# Mutating a minibinder against a plant NTF2-related export protein

Our target is an NTF2-related export protein from the flowering plants (Mesangiospermae).

Target sequence: MRARPNNPSIQRLRRRQEAEMDPDAVAKAFVEHYYSTFDTNRAGLANLYQESSMLTFEGQKIQGSPNIVAKLTSLPFQQCKHSITTVDCQPSGPAGGMLVFVSGNLQLSGEQHALKFSQMFHLMPTPQSSFYVLNDVFRLNYA

Starting binder sequence: SREEADREIERGLRRLRRLIRSYGPEVAREIREMVERVEALMESGISSRELLERTVKAYHRARSILSKGLPRDVDRTMRRIIRAAERRR

Predicted structure:
Amino acid sequence: MRARPNNPSIQRLRRRQEAEMDPDAVAKAFVEHYYSTFDTNRAGLANLYQESSMLTFEGQKIQGSPNIVAKLTSLPFQQCKHSITTVDCQPSGPAGGMLVFVSGNLQLSGEQHALKFSQMFHLMPTPQSSFYVLNDVFRLNYA
Amino acid sequence: SREEADREIERGLRRLRRLIRSYGPEVAREIREMVERVEALMESGISSRELLERTVKAYHRARSILSKGLPRDVDRTMRRIIRAAERRR
């Protein structure tokens, strides 16, 4: 029974299936990771941004991973919970990028009213077969 | 009473307008934007629930944009306005 895990044809098929991940599955996994990290250890989001990354936060443009993380860690709410309502995704051209659009609710600790939000990510592949955030646009929505 | 809540909101907005002179252009701009937004909401005839929700959003937006957050006296005044909006319902 052990010869099957080492069969070269089977290994090649598994690698191909992993490399051809469903865009919706990739987007869902990214969104889960992003907001879990934001809500529990948002300094860890530094790994998702690069020098080329830009965040627009309620119209305020912020360039580069150190500045973006500094902004997010300086927000006046350290404990919060994102509850995701919708996730949409599209491939963003021939370079392997992906647009991800999120809507949901942001509950701040100690506040009675959740804040509705929308967020768009433009993800680009890394050489390590992962993704980083090239563009990030965040808005609080009106009810 | 709704009328009493509205007077409290208006009083808070006047205090915020006076506080503009106490701060530099970045903070003053955000105070002015909050005031103008709440004034527009009051004039628009939206429900008390919508007024509250949009006022709370404006408050948290301003807190998140300013690098040092809202000054203590501005923050206190906005929280009084929000409490008045809660009583309006």

Every structure and binding effect we discuss is a model's prediction, and none is an experimental finding.

## S67E

After S67E, the binder is predicted to bind as before. Position 67 sits in a binder loop, and neither serine nor glutamate makes lasting contact with the target, so the new charge seems to have nothing to act on. The starting design remains our template, the best design so far, on which we build each mutant.

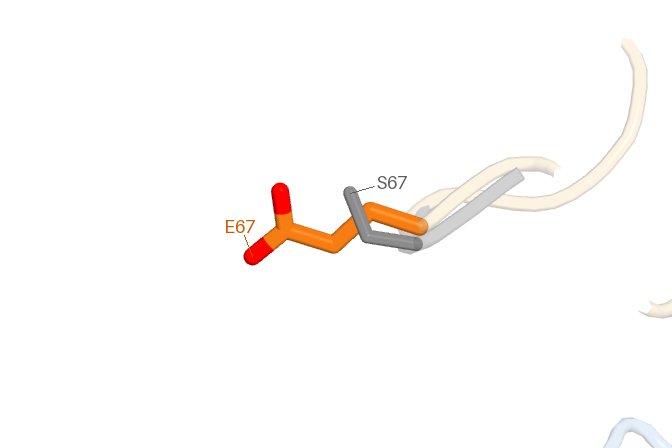
S67E, with no target residue near enough to draw; close-ups show the old side chain in gray, the new one in orange and target residues in blue. Dashes in these pictures mark polar contacts in a single prediction; the text follows the consensus of the predictions, so the two can differ.

## R63E

Where R63E is made, the predicted affinity slips. The binder's R63, on helix 3, rests against the target's P76 and hydrogen-bonds to its backbone. With glutamate, the binder cannot be placed reliably. Arginine can donate a hydrogen bond to a backbone carbonyl and glutamate cannot, which may explain the loss. We keep R63.

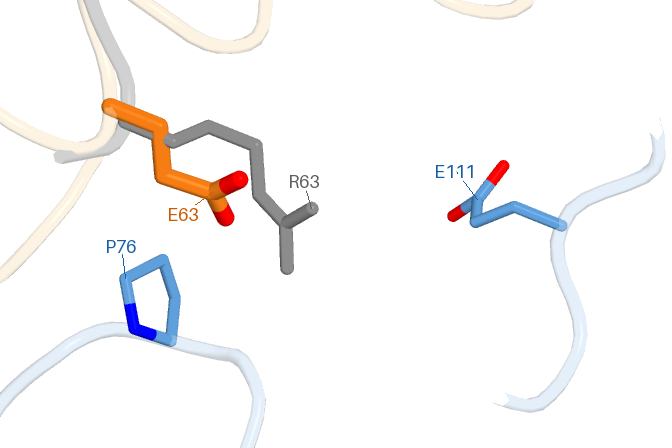
R63E laid onto the template's pose, with the target's P76 and E111.

## R54D

Judged against the template, the R54D mutant's modelled hold on the target is neither firmer nor looser. On helix 3, the binder's R54 lies against the target's Y142. Aspartate keeps that contact, touches the target's A143 and hydrogen-bonds to its backbone.

The whole binder also shifts. Its E50 reaches the target's A143, and its K57 meets the target's L115 and the backbone of N141, but its R79 loses a salt bridge to the target's E111. Gains and losses appear to cancel, and the template stands.

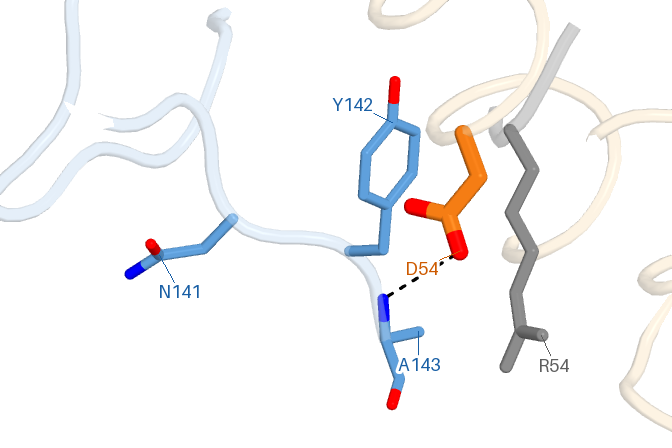
R54D, with the target's N141, Y142 and A143.

## S64N/E86F

Introduced into this binder, S64N/E86F is a predicted setback for binding. The binder's S64, on helix 3, touches the target's F57 and makes a backbone hydrogen bond to K71. Its E86, on helix 4, only grazes the target's Q112 and H113.

The mutant has no trustworthy placement. Polar asparagine may sit poorly beside an aromatic ring, or phenylalanine may be a poor substitute beside polar loop residues. We cannot separate the two, and we keep neither.

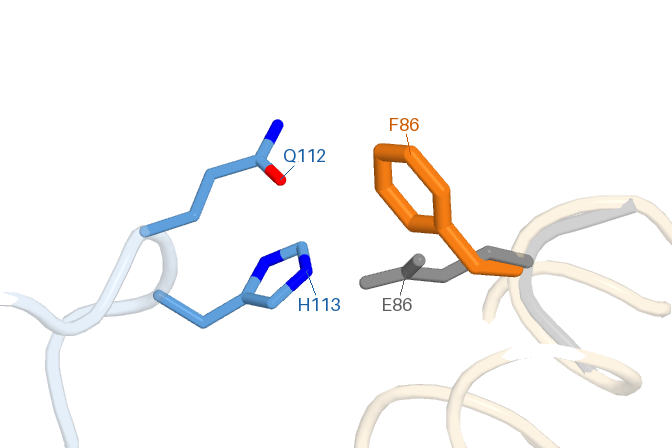
E86F from S64N/E86F, laid onto the template's pose, with the target's Q112 and H113.

## K57N/E86V

Now K57N/E86V: this binder is expected to bind more weakly than the template. The binder's K57, on helix 3, lies along the target's L140 and Y142 and hydrogen-bonds to the L140 backbone. Asparagine is shorter, while valine takes the charge off the binder's position 86. The arrangement of the complex becomes uncertain, and either mutation could be responsible. We drop both.

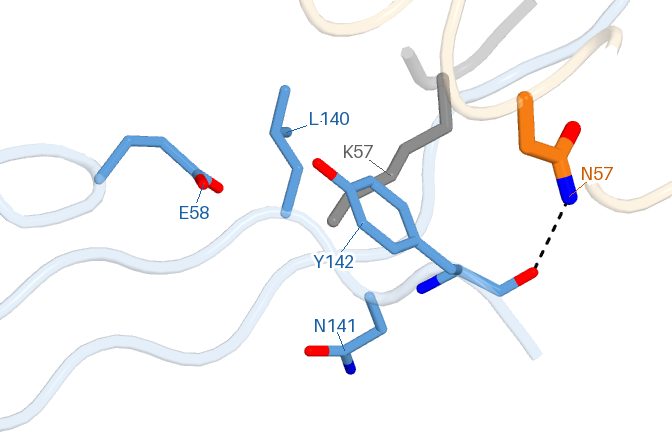
K57N from K57N/E86V, with the target's E58, L140, N141 and Y142.

## R54E/R63H

After R54E/R63H, the binder is predicted to bind more loosely. Two helix 3 arginines go, one facing the target's Y142 and the other its P76, and no dependable pose emerges. Since position 54 tolerates aspartate, suspicion falls on R63H, as histidine may be too short to reach the target's backbone. That is only an inference from a double mutant. The template is unchanged.

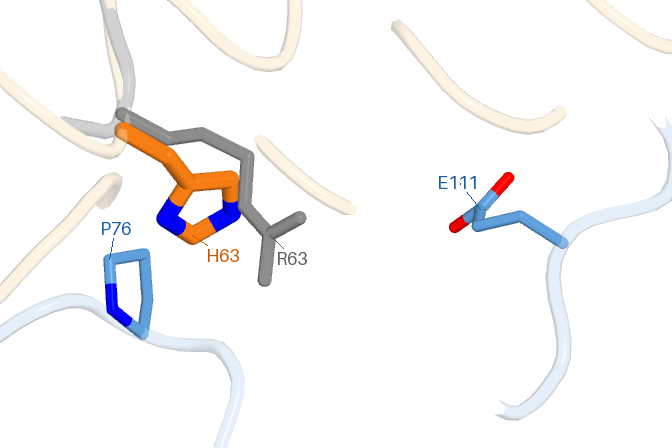
R63H from R54E/R63H, with the target's P76 and E111.

## S64M

Where S64M is made, the predicted affinity climbs sharply. At this helix 3 position, serine's only packing partner is the target's F57. Methionine keeps that contact and the backbone hydrogen bond to the target's K71, and extends to its L75 and F77. The binder's K57 also picks up the target's N141.

Look at what surrounds the methionine: leucine and phenylalanine side chains. A long, flexible, nonpolar residue plausibly fills a hydrophobic pocket that serine leaves mostly empty. This mutant becomes the template.

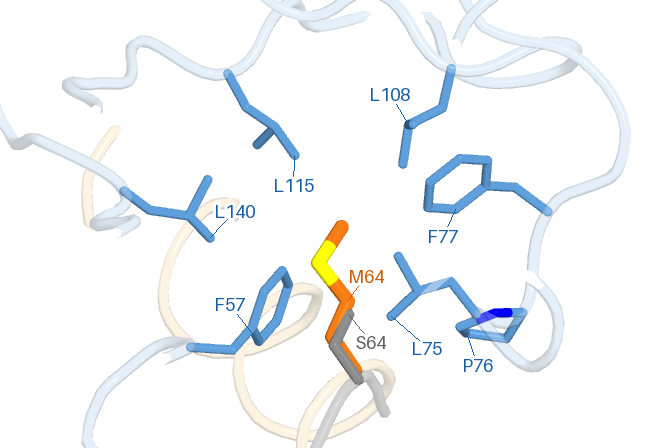
S64M, with the target's F57, L75, P76, F77, L108, L115 and L140.

## M64Y

Judged against the new template, the M64Y mutant's modelled hold is far looser. Where methionine nestles among the target's F57, L75 and F77, tyrosine leaves the binder without a convincing placement. Its rigid ring may not fit, and its hydroxyl may be costly to bury. More bulk is apparently not enough, and M64 stays.

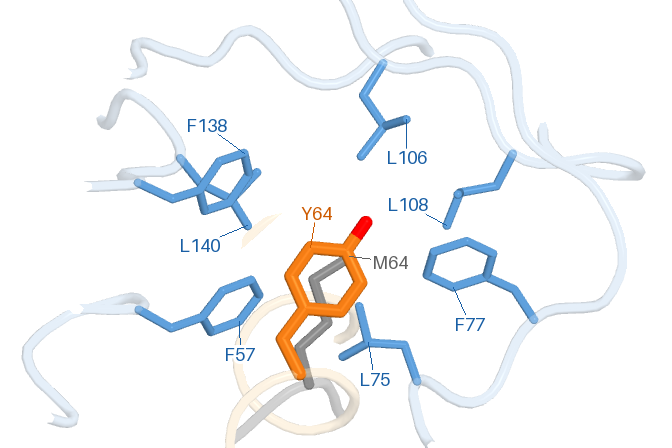
M64Y, with the target's F57, L75, F77, L106, L108, F138 and L140.

## R54S

Introduced into this binder, R54S is predicted to be neutral for binding. Arginine leans on the target's Y142, and serine scarcely reaches it. As with aspartate, losing the long side chain costs nothing evident, suggesting that it contributes little. The template keeps R54.

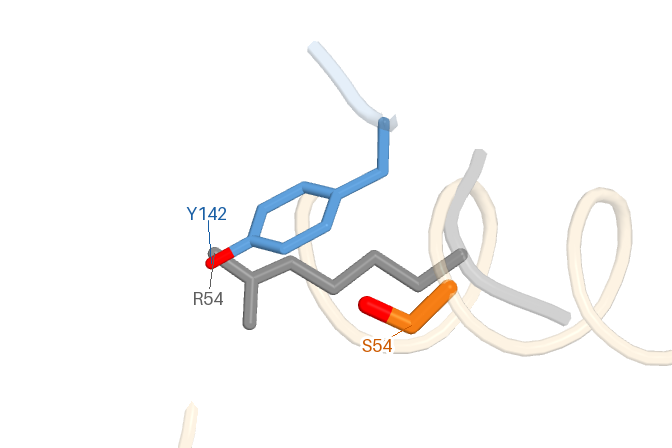
R54S, with the target's Y142.

## V56T/H60R

Consider V56T/H60R: this binder is expected to bind much more weakly than the template. Both positions are on helix 3. The binder's V56 contacts the target's H113, and its H60 fits against the target's L108, E111 and L115.

The mutant does not settle into a reliable pose. Threonine puts a hydroxyl where a methyl group was, and arginine brings length and charge next to leucines. Either could be at fault, and neither goes forward.

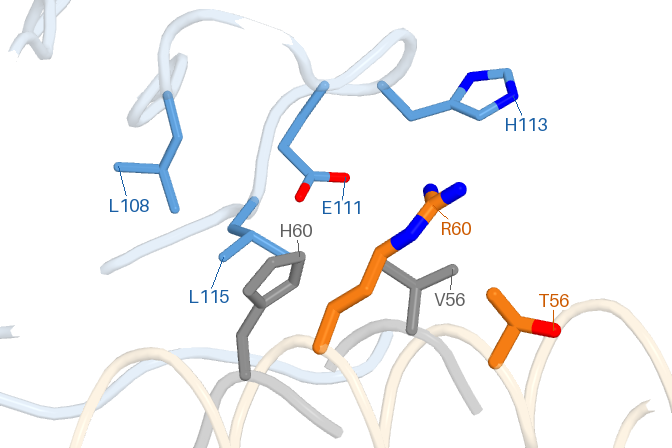
V56T/H60R, with the target's L108, E111, H113 and L115.

## R61K/I65D

After R61K/I65D, the binder is predicted to bind more loosely. On helix 3, the binder's R61 forms a salt bridge with the target's E58, despite the like charge of the target's R139 nearby. Lysine still touches E58 but loses the bridge.

The binder's I65 lies against the target's E58 and Q60, with a backbone hydrogen bond to the latter. Aspartate gives these up and merely brushes the target's K71, perhaps repelled by E58. The binder's K57 also loses a hydrogen bond to the target's Y142. We cannot apportion the damage, and we discard both mutations.

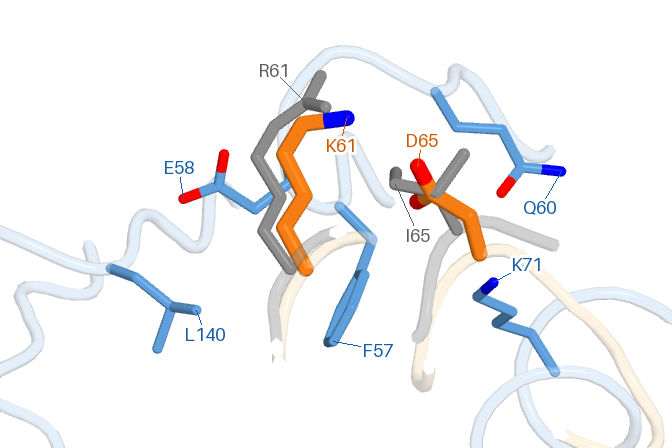
R61K/I65D, with the target's F57, E58, Q60, K71 and L140.

## R63M/E86A

Where R63M/E86A is made, the predicted affinity falls steeply. In the current template, the binder's R63 adds a salt bridge with the target's E111 to its P76 contacts, and the binder's E86 hydrogen-bonds to the target's H113. Neither methionine nor alanine can supply those polar interactions, and the pose becomes doubtful. The result fits a need for either residue or both, so we retain them.

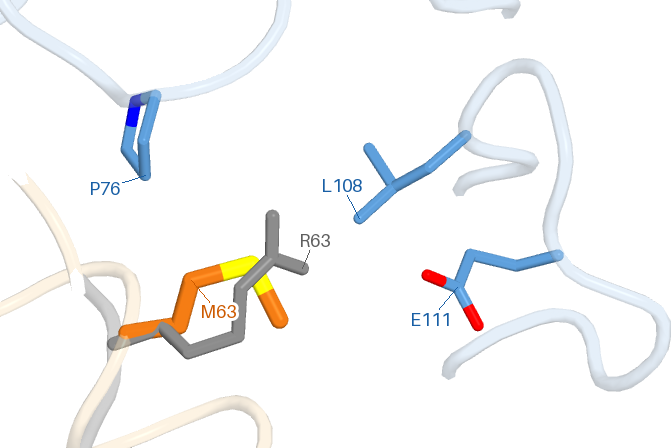
R63M from R63M/E86A, with the target's P76, L108 and E111.

## K57A

Judged against the template, the K57A mutant's modelled hold is firmer. The lysine contacts the target's L140, N141 and Y142, with hydrogen bonds to the L140 backbone and to Y142. Alanine keeps only a contact with Y142. Meanwhile, the binder's E53 gains a salt bridge to the target's K116, and its R61 comes to rest on Y142.

Why should a smaller residue help? Perhaps lysine crowds its neighbours or is costly to bury, and alanine also favors a helix. The earlier asparagine is polar, less suited to helices and paired with E86V, so it does not contradict this. K57A joins the template.

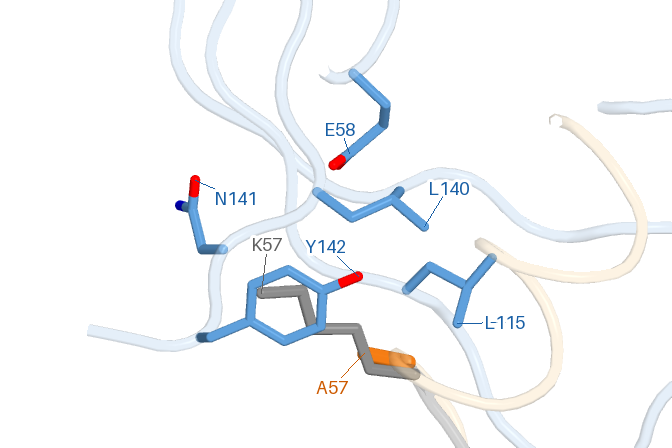
K57A, with the target's E58, L115, L140, N141 and Y142.

## H60Q/S67E

Introduced into this binder, H60Q/S67E is a neutral change for predicted binding. Glutamine at position 60 keeps histidine's contacts with the target's E111 and L115, gives up L108 and adds a hydrogen bond to E111. Loop position 67 again stays clear of the target. It looks like an even trade, and the template stands.

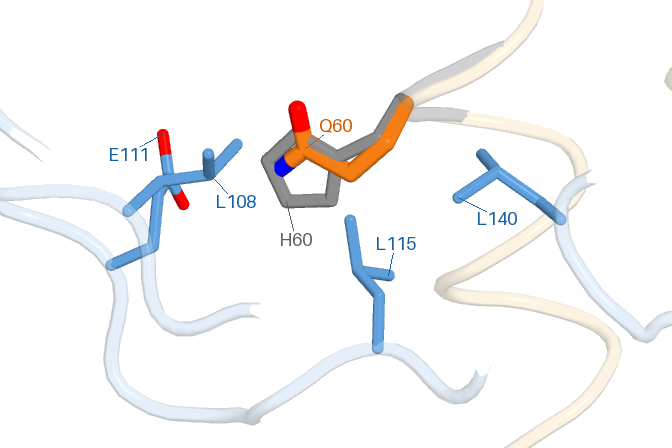
H60Q from H60Q/S67E, with the target's L108, E111, L115 and L140.

## E86Q

Take E86Q: this binder is expected to bind far more weakly than the template. The binder's E86 sits against the target's H113 and hydrogen-bonds to it, whereas glutamine only skims Q112 and H113. The salt bridge from the binder's R63 to the target's E111 disappears too.

Glutamine is nearly the same shape as glutamate, so this single mutation points to the charged carboxylate as what matters. It may also help explain the earlier double mutants at this position. We keep E86.

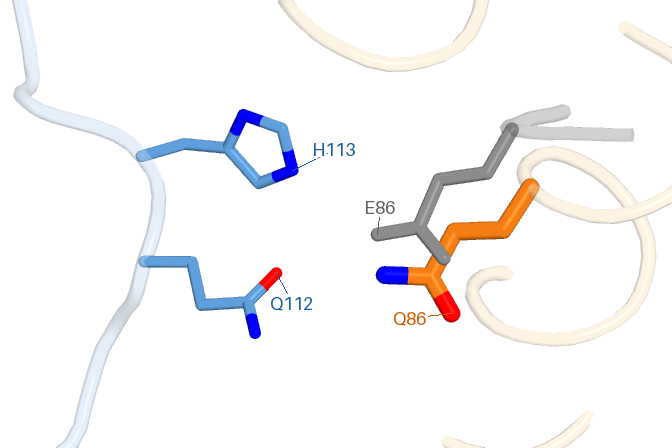
E86Q, with the target's Q112 and H113.

## H60Q/R79A

After H60Q/R79A, the binder is predicted to bind more loosely. Glutamine again hydrogen-bonds to the target's E111 and touches L115. On helix 4, however, alanine removes the salt bridge from the binder's R79 to E111 and offers no replacement. Because H60Q is tolerated alongside S67E, R79A is the likelier cause, though we never see it alone. Neither mutation is adopted.

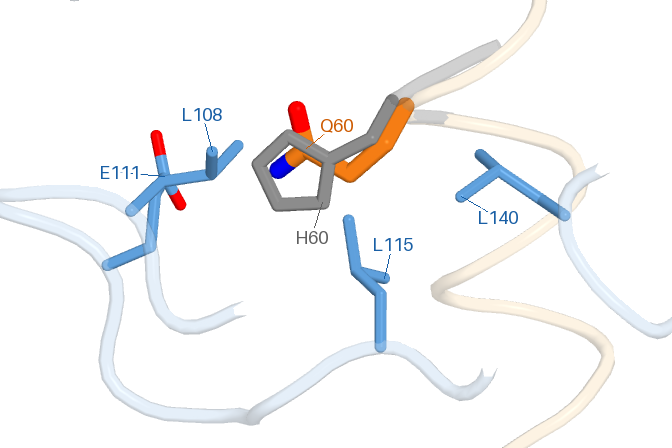
H60Q from H60Q/R79A, with the target's L108, E111, L115 and L140.

## L52Y/E86Y

Where L52Y/E86Y is made, the predicted affinity drops a long way. At position 52 on helix 3, tyrosine contacts the target's H113 as leucine does. At position 86, tyrosine loses H113 and just brushes the target's Q112.

The disruption spreads: the binder's V56 leaves H113, and its E53 and R63 lose their salt bridges to the target's K116 and E111, respectively. Losing the carboxylate could account for much of this, although L52Y may contribute. The template stays as it is.

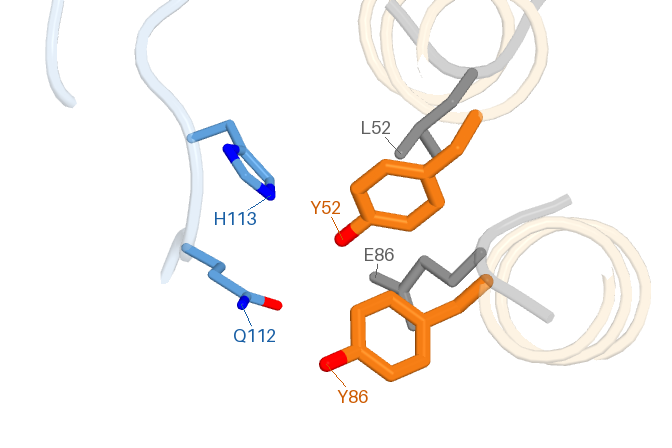
L52Y/E86Y, with the target's Q112 and H113.

## K68G

Judged against the template, the K68G mutant's modelled hold is about the same. Neither lysine nor glycine at this binder loop position engages the target consistently. Like its neighbour at 67, it appears to lie outside the interface, and we leave K68 in place.

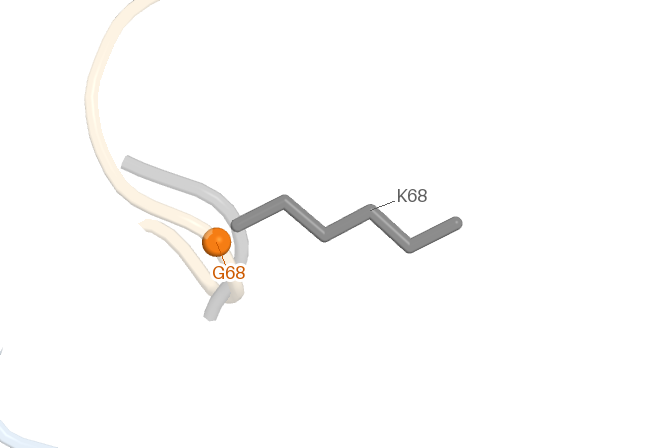
K68G, with no target residue near enough to draw.

## R54S/H60Q

Introduced into this binder, R54S/H60Q is a predicted improvement for binding. Serine at 54 exchanges arginine's contact with the target's Y142 for a hydrogen bond to the A143 backbone. Glutamine at 60 hydrogen-bonds to the target's E111 and keeps L115, while the binder's R61 lets go of Y142.

Each mutation has appeared in a neutral mutant, R54S before K57A was present. The new hydrogen bonds may add up in this setting, but we cannot credit either mutation alone. Both are carried forward.

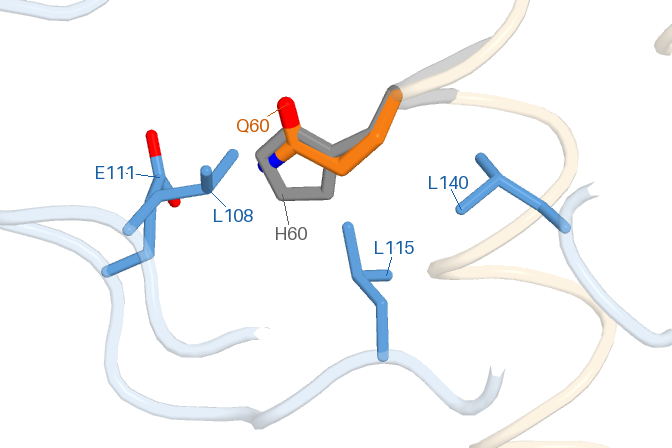
H60Q from R54S/H60Q, with the target's L108, E111, L115 and L140.

## The resulting design: R54S/K57A/H60Q/S64M

This is our best design overall. It is predicted to bind far better than the starting binder, and its interface is modelled with confidence.

Final binder sequence: SREEADREIERGLRRLRRLIRSYGPEVAREIREMVERVEALMESGISSRELLESTVAAYQRARMILSKGLPRDVDRTMRRIIRAAERRR

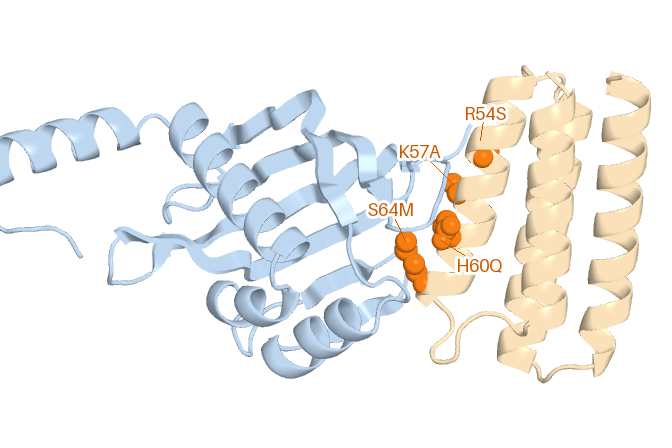
The final complex, with the target in pale blue, the binder in pale orange and side chains that differ from the start as orange spheres.

So what does this target want? The predictions favor a flexible hydrophobic side chain at binder position 64, where methionine ends up among the target's F57, L75, P76, F77 and L108. Serine seems too small there, and tyrosine is one to avoid.

Around that anchor, they favor specific charges: glutamate at binder position 86 for the target's H113, and arginine at 63 for its P76 backbone and E111. Avoid neutralizing the first or reversing the second. On the weaker evidence of double mutants, they also favor keeping the binder's R79 for the target's E111, R61 and I65 beside its E58, and V56 against its H113.

Facing the target's Y142 and A143, the predictions favor small binder residues: alanine at 57, and serine at 54 when paired with glutamine at 60, which hydrogen-bonds to the target's E111. Arginine at 60 is suspect, while the binder's loop positions 67 and 68 offer no predicted gain from the changes tried.